# Fitting a nanobody to a DUF493 protein

This site mixes oily and aromatic side chains on β-strands with charged groups on the same strands and on a nearby helix. A binder must cover the nonpolar surface while finding partners for the polar groups it buries.

The target is a DUF493 domain-containing protein from an uncultured Victivallis species. All structures here are computed, and every change in binding is a prediction rather than a measurement.

Target: MSEEPMKIRGEELKFPVDWEYRIIVDAAREENVRKEVEGCLRSHGISPTIHEGLHSGGGKYRTLKVPVTLLDRGMMDSLSADLAKIEGVKFLL

Starting nanobody: EVQLQASGGGLVQPGGSLRLSCAASGITLSTYHVSWYRQAPGKQREVVATIETGDITLYQDSVEGRFTISRDMAKNTVYLQMNSLKPEDTAVYFCNAQDARNLGLHYWGQGTQVTVSS

This is the structural model for those sequences.
Amino acid sequence: MSEEPMKIRGEELKFPVDWEYRIIVDAAREENVRKEVEGCLRSHGISPTIHEGLHSGGGKYRTLKVPVTLLDRGMMDSLSADLAKIEGVKFLL
Amino acid sequence: EVQLQASGGGLVQPGGSLRLSCAASGITLSTYHVSWYRQAPGKQREVVATIETGDITLYQDSVEGRFTISRDMAKNTVYLQMNSLKPEDTAVYFCNAQDARNLGLHYWGQGTQVTVSS
Repeated sequence: MSEEPMKIRGEELKFPVDWEYRIIVDAAREENVRKEVEGCLRSHGISPTIHEGLHSGGGKYRTLKVPVTLLDRGMMDSLSADLAKIEGVKFLL
Repeated sequence: EVQLQASGGGLVQPGGSLRLSCAASGITLSTYHVSWYRQAPGKQREVVATIETGDITLYQDSVEGRFTISRDMAKNTVYLQMNSLKPEDTAVYFCNAQDARNLGLHYWGQGTQVTVSS
């Protein structure tokens, strides 16, 4: 079996990077979280694009997929911190 | 040195089962979100299942009810049990571990081929 090229993502990203946040949200709060995520993205100068992702087997949680281009570590840290503070966000991936 | 060793792929008939394993060394998976991704020829890599550090499991619609992700922390290993396999599940499967405390820190395992053919 030939070994396919594998991207080894080490301990540190190299910027700029095309990143896709996977935001695990309480399904009951999904509409509000989506609205807050859009506002957060706009405040960072990003046109929002949000896709539906994975969901839990019981339906309690959903994932929002949010592709962004991150220009540097400061942008990633600031945007990630703002997203993580949104009420109803369980985890940011 | 961090390594994720993905294994368990193979050739199976439709309706069959496989269990994929992702064994880690150099890190302890208890503080990592672990996901299985797959990539079919000519397609983008897509996430199919995730288990986060609090043991919430999440699945892509097309695999829910057929695939089960689980952890065995004594073996520092995450599994993907794949039942009722279909030809459209044919892909190279990869495991990914993301540090729950450092969002940008990811590790990828090498792929393991799953082929489902009649």

Numbering runs sequentially along each chain, without an antibody scheme. Every swap is in the binder, and each round is compared with the best design so far, initially the starting nanobody.

## The binder's CDR2 and CDR3 loops

Round 1. What does L58A do, given that the binder's Leu58 lies against the target's Ile24, Leu54, His55, Ser56 and Tyr61?

Prediction: It is strongly deleterious, leaving no reliable binding pose. Alanine is probably too small to cover this patch.

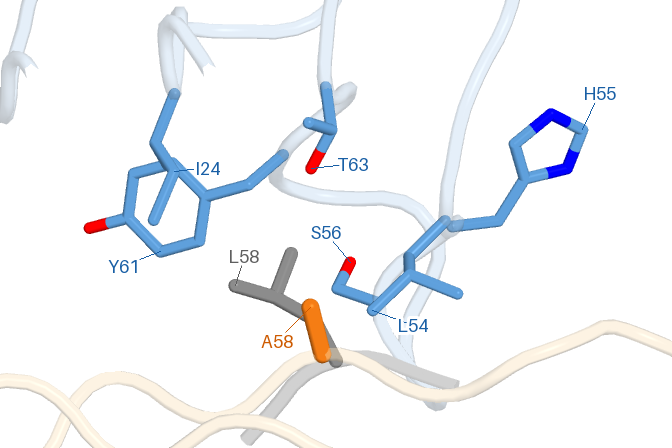
L58A beside the target's Ile24, Leu54 and Tyr61, with the old side chain gray, the new one orange and target residues blue. Here and below, any dashes link polar atoms that lie close in one sampled model; the text counts only contacts that most of the models share.

Round 2. What if L58A comes with Q98H and L105R, where Gln98 touches the target's Leu93 and Leu105 its Gly10?

Prediction: The modelled interface deteriorates sharply, and the pose is again uncertain. L58A alone could account for this, so little is learned about its companions.

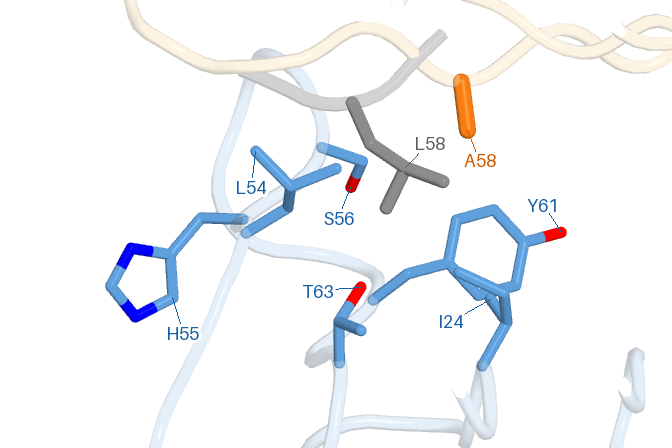
L58A among the target's Ile24, Leu54, His55 and Ser56.

Round 3. How do N102R, L105V and H106Q fare? The old residues respectively graze the target's Arg73, touch its Gly10 and rest on its Trp19.

Prediction: Together they are neutral, and none is kept. Arg102 sits near the like-charged Arg73 and Val105 loses steady contact, while Gln106 stays on Trp19 and adds a backbone hydrogen bond with the target's Glu11. Gains and losses may cancel.

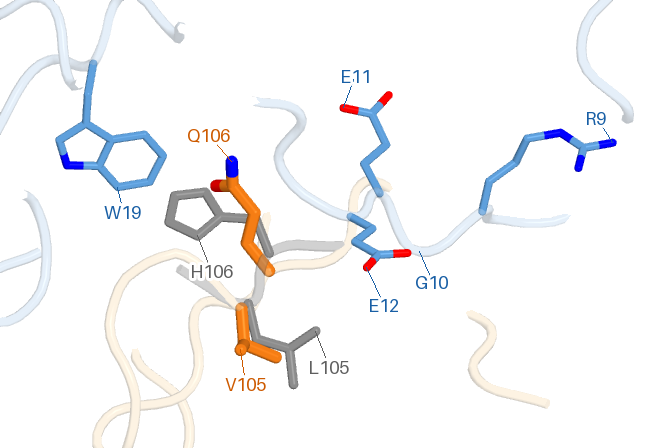
H106Q and L105V near the target's Gly10, Glu11 and Trp19.

## Around the target's Arg22 and Phe91

Round 4. What follows from T50I and G54A? The binder's Thr50 hydrogen-bonds to the target's Arg22; Gly54 has no lasting contact.

Prediction: The pair is expected to hurt, and no dependable pose emerges. Isoleucine cannot replace threonine's hydrogen bond, a plausible but unisolated cause.

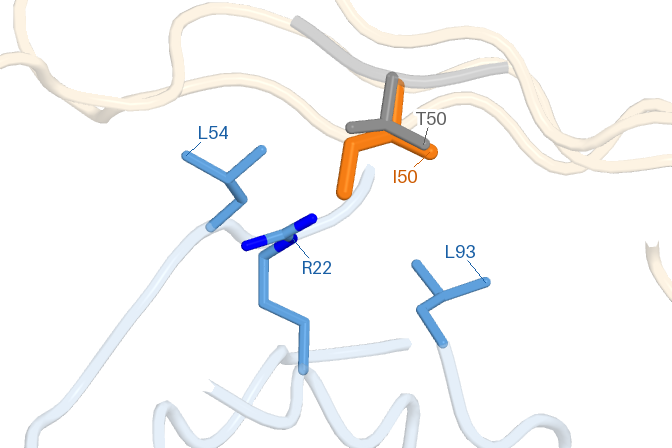
T50I beside the target's Arg22, Leu54 and Leu93.

Round 5. What about T50S, E52Q and Y107I? Thr50 bonds to the target's Arg22, Glu52 rests on its Ile24 and Phe91, and Tyr107 skims its Arg9 and Glu11.

Prediction: The set is deleterious, with the binder's placement unresolved. Serine retains a hydroxyl, so either threonine's shape also matters or the other swaps are responsible.

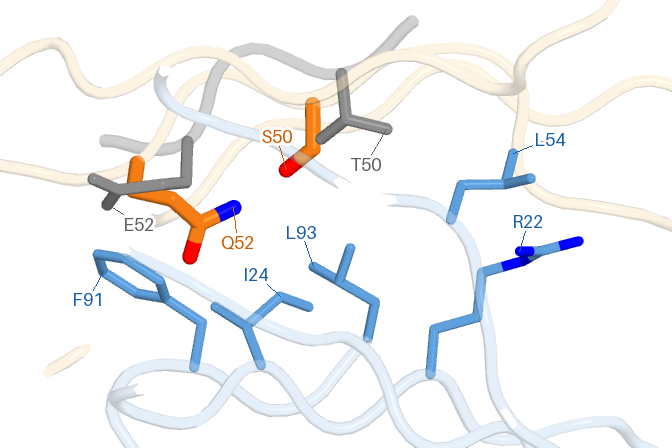
E52Q and T50S facing the target's Arg22, Ile24 and Phe91.

Round 6. How does the design respond to T53S, G54S and L105A? Thr53 brushes the target's Phe91, Gly54 holds no partner, and Leu105 meets the target's Gly10.

Prediction: The modelled interface deteriorates, leaving no trustworthy pose. These sparse contacts do not explain why.

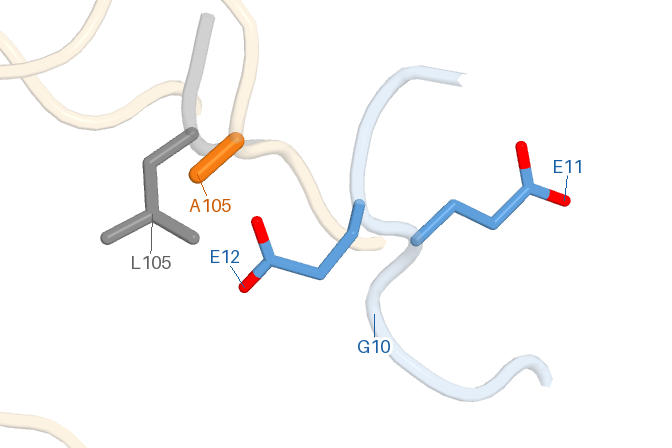
L105A near the target's Gly10, Glu11 and Glu12.

Round 7. What happens with E52R, L58I and Y59F? Glu52 touches the target's Ile24 and Phe91, Leu58 covers the patch around its Leu54, and Tyr59 forms a backbone hydrogen bond with its His55.

Prediction: They are expected to hurt badly, and the binder finds no convincing position. Arginine may fit poorly near the target's Lys90, but blame cannot be assigned.

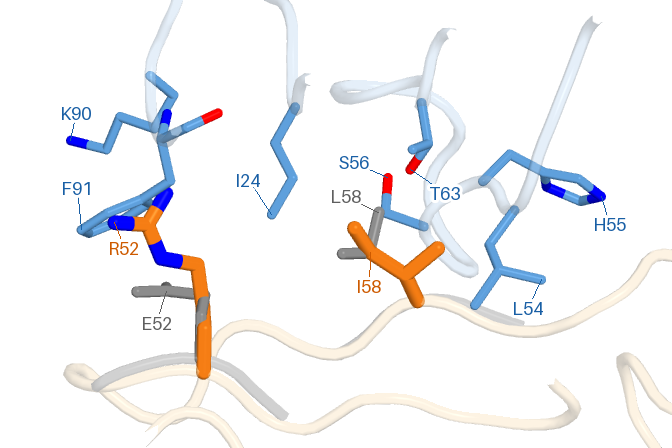
L58I and E52R, laid onto the earlier design's pose, near the target's Ile24, Leu54, Lys90 and Phe91.

## The strand surface and its borders

Round 8. What is the effect of E52L, L103V and H106Q? Glu52 lies on the target's Ile24 and Phe91, Leu103 on its Tyr21, Met76, Leu92 and Leu93, and His106 on its Trp19.

Prediction: The modelled interface improves greatly, and all three swaps are carried forward. Leu52 extends its packing to Leu93. Val103 gains Trp19 and keeps Tyr21 and Leu92, while Gln106 stays on Trp19. The binder's Ile56 trades the target's Lys90 for Phe91, and Leu58 leaves Tyr61. Removing a charge from an oily surface probably helps, though no swap is isolated.

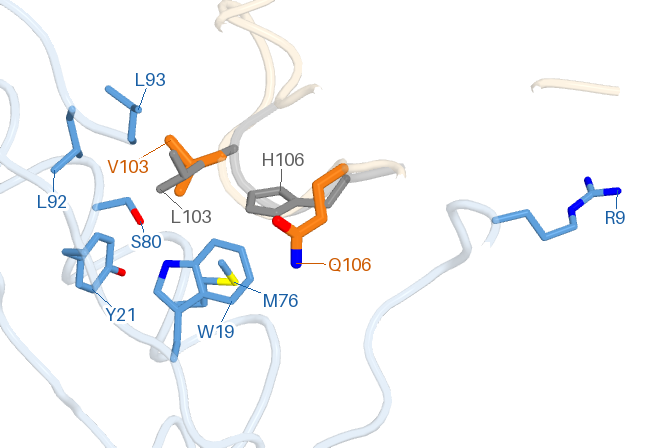
L103V and H106Q beside the target's Trp19, Tyr21 and Leu92.

Round 9. Do T57P and D99F matter? Thr57 only skirts the target's His55, Ser56 and Gly57, and Asp99 makes no steady contact.

Prediction: The pair is beneficial and is kept. Neither position gains a contact, although the binder's Val103 now reaches the target's Leu93. Proline might stiffen CDR2, but the contacts offer no clear explanation.

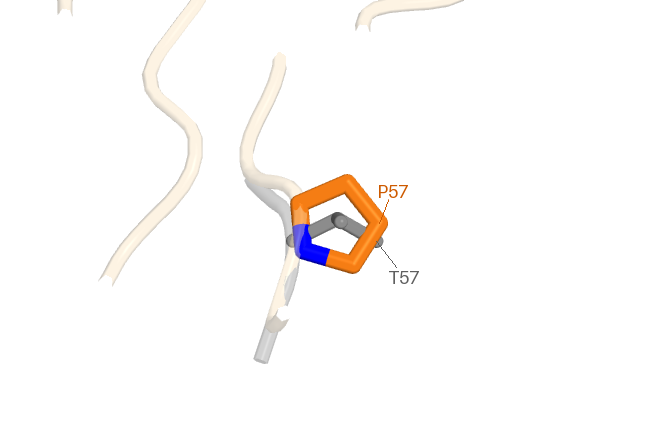
T57P, with no target residue close enough to be drawn.

Round 10. Where do T53F, I56T and V103Y lead? Thr53 grazes the target's Phe91, Ile56 spans its Tyr61 and Phe91, and Val103 meets its Trp19, Tyr21, Leu92 and Leu93.

Prediction: The combination is deleterious. Phe53 settles on Phe91, and Tyr103 hydrogen-bonds to Trp19 and the Leu93 backbone. However, Thr56 loses Phe91 and the binder's Leu58 loses the target's Ile24. The new contacts may come at the expense of CDR2's fit.

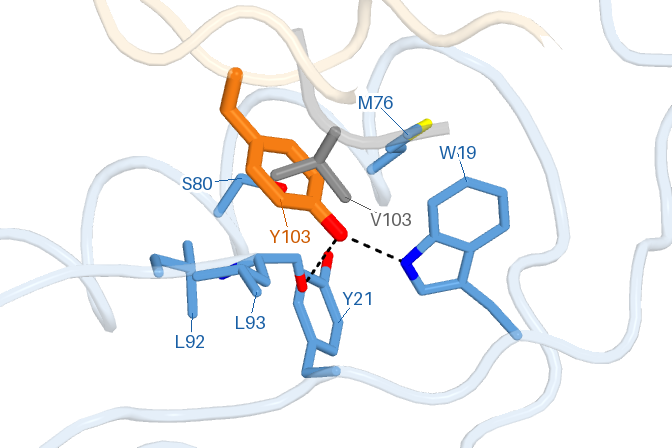
V103Y among the target's Trp19, Tyr21, Met76 and Leu93.

## The target's Arg22 and helix

Round 11. What does T50Y do on its own, replacing the threonine bonded to the target's Arg22?

Prediction: It is expected to hurt severely. Tyr50 packs against the target's Arg22, Ile24 and Leu54 without that bond. The binder's Ser35 and Val47 also lose Arg22, although its Tyr37 gains a hydrogen bond there. The ring probably crowds the arginine out of its polar arrangement.

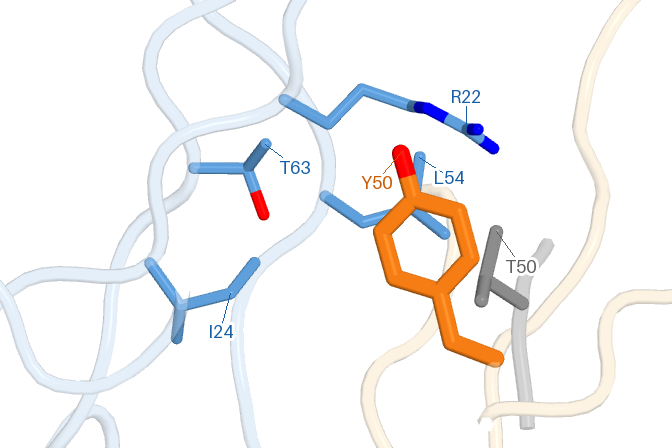
T50Y against the target's Arg22, Ile24 and Leu54.

Round 12. And N102R alone, where Asn102 now has no steady target contact?

Prediction: This swap is beneficial and joins the best design so far. Arg102 forms a salt bridge with the target's Asp77, apparently outweighing repulsion from its Arg73. The binder's Val103 gains a backbone hydrogen bond to Arg73, and Phe99 reaches the target's Arg9. The bridge was absent in round 3, suggesting that it depends on the surrounding residues.

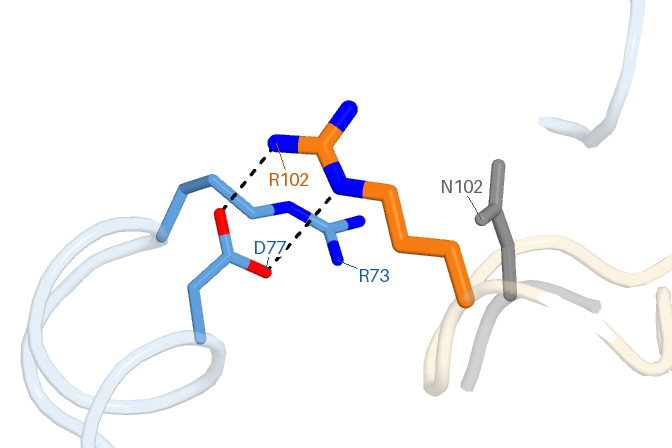
N102R beside the target's Arg73 and Asp77.

## Across the interface, from Tyr61 to Arg9

Round 13. What comes of P57Y, L58I and R102K? Pro57 brushes the target's Ser56, Leu58 covers its Ile24, Leu54, His55 and Ser56, and Arg102 pairs with its Asp77.

Prediction: The modelled interface deteriorates. Lys102 preserves the salt bridge and Tyr57 remains peripheral, but Ile58 loses Ser56. The binder's Phe99 and Tyr107 leave the target's Arg9, while Phe99 and Leu105 pick up its Ile8. Altered packing in either loop could be responsible.

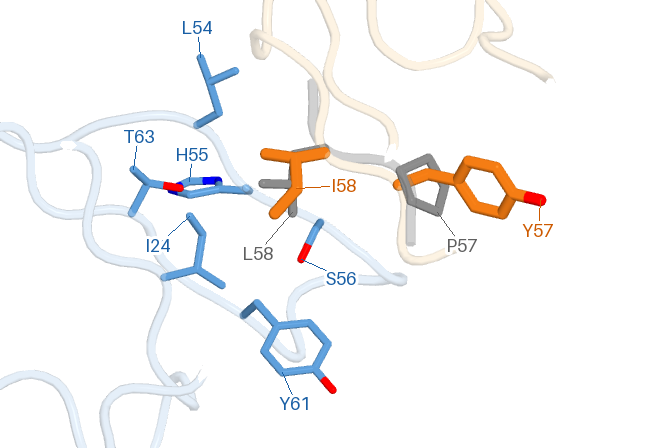
L58I and P57Y near the target's Leu54, His55 and Ser56.

Round 14. How does I56Y fare, when Ile56 touches both Tyr61 and Phe91 on the target?

Prediction: It is deleterious. Tyr56 retains only Phe91, suggesting that isoleucine's branched shape bridges these rings better.

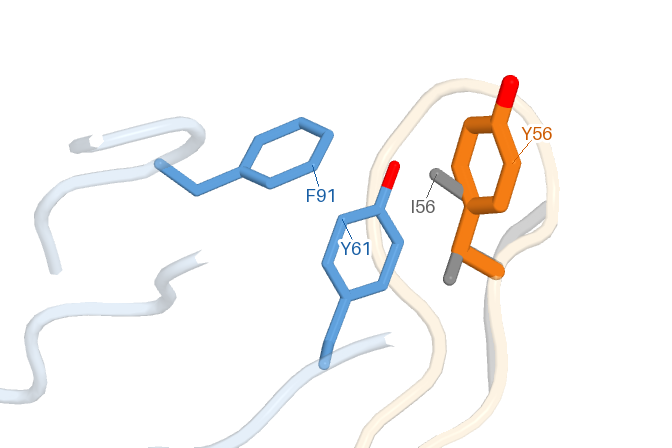
I56Y with the target's Tyr61 and Phe91.

Round 15. What of T50K, Y59F and L105A? Thr50 bonds to the target's Arg22, Tyr59 to its His55 backbone, and Leu105 now leans on its Arg9.

Prediction: The set is strongly deleterious. Lys50 reaches the target's Leu93 but brings positive charge beside Arg22, which loses its bond to the binder's Ser35. Phe59 loses the backbone bond, and Ala105 loses Arg9. Repulsion probably contributes, alongside these losses.

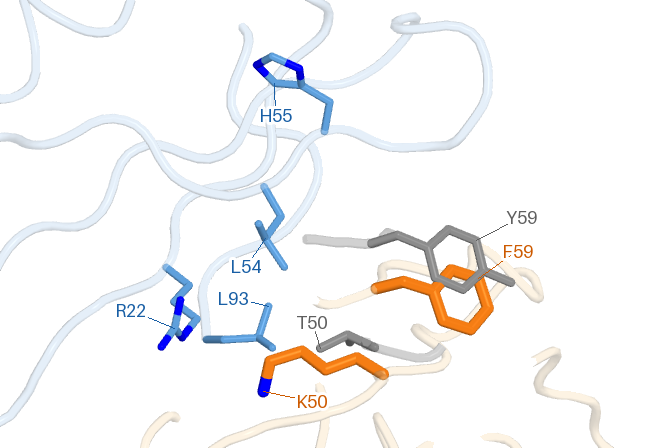
T50K and Y59F near the target's Arg22, Leu54 and His55.

Round 16. What results from S35W, F99T and V103M? Ser35 bonds to the target's Arg22, Phe99 rests on its Arg9, and Val103 nestles among its Trp19, Tyr21, Ser80, Leu92 and Leu93.

Prediction: The modelled interface deteriorates greatly, and the pose shifts. Trp35 packs against Arg22, which loses its bonds from binder positions 35 and 50. Thr99 loses contact, and Met103 moves off Leu92 and Leu93 toward the target's Leu70 and Met76. Added bulk may displace the binder.

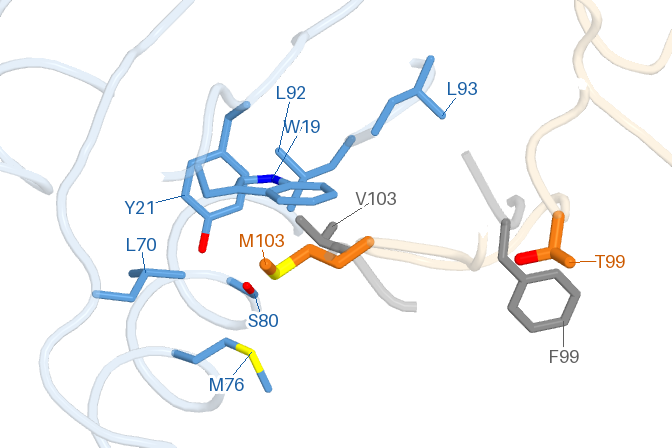
V103M and F99T, with the target's Trp19, Tyr21, Leu70 and Met76.

Round 17. What do I56W, R102H and V103L bring? Ile56 spans the target's Tyr61 and Phe91, Arg102 pairs with its Asp77, and Val103 sits between its Trp19, Tyr21, Leu92 and Leu93.

Prediction: They are expected to hurt considerably. Trp56 loses Phe91, His102 forms no salt bridge, and Leu103 keeps only Leu92 and Leu93. CDR3 also loosens from the target's Arg9 and Gly10. These losses probably add up.

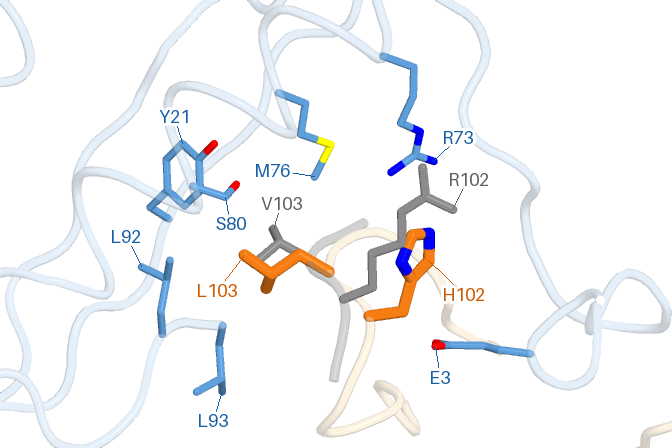
V103L and R102H near the target's Tyr21, Arg73, Leu92 and Leu93.

## What this target wants from a binder

The best design overall comes from round 12 and carries E52L, T57P, D99F, N102R, L103V and H106Q. Its modelled interface is confident and greatly improved over the start.

Final nanobody: EVQLQASGGGLVQPGGSLRLSCAASGITLSTYHVSWYRQAPGKQREVVATILTGDIPLYQDSVEGRFTISRDMAKNTVYLQMNSLKPEDTAVYFCNAQFARRVGLQYWGQGTQVTVSS

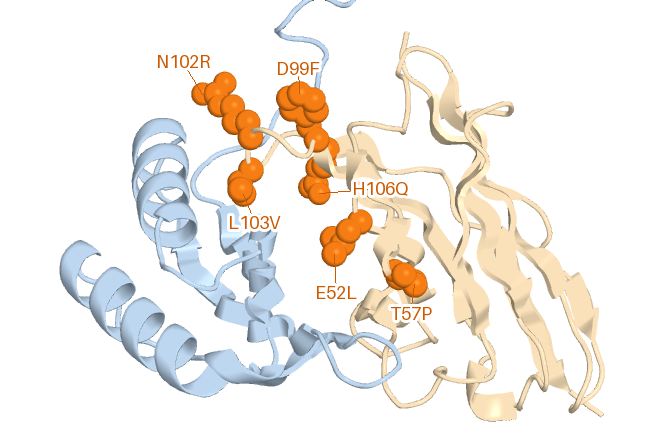
The whole final complex, with the target pale blue, the binder pale orange and side chains that differ from the start as orange spheres.

The predictions favor aliphatic binder residues on the target's nonpolar surface: Leu58 over Ile24 and Leu54, Ile56 between Tyr61 and Phe91, Leu52 on Ile24, Phe91 and Leu93, and compact Val103 beside Trp19, Tyr21 and Leu92. Support for Leu52 and Val103 comes only from combined swaps, as it does for Pro57, Phe99 and Gln106.

They also favor small hydroxyl-bearing partners, Ser35 and Thr50, for the target's Arg22, and Arg102 for its Asp77. Backbone hydrogen bonds from the binder's Tyr59 and Gln106 to the target's His55 and Glu11 secure the modelled edges.

They argue against shrinking Leu58, placing an aromatic ring at binder position 56, or introducing bulk or positive charge beside the target's Arg22. Extra contacts are not expected to help when they displace those that hold the binder in place.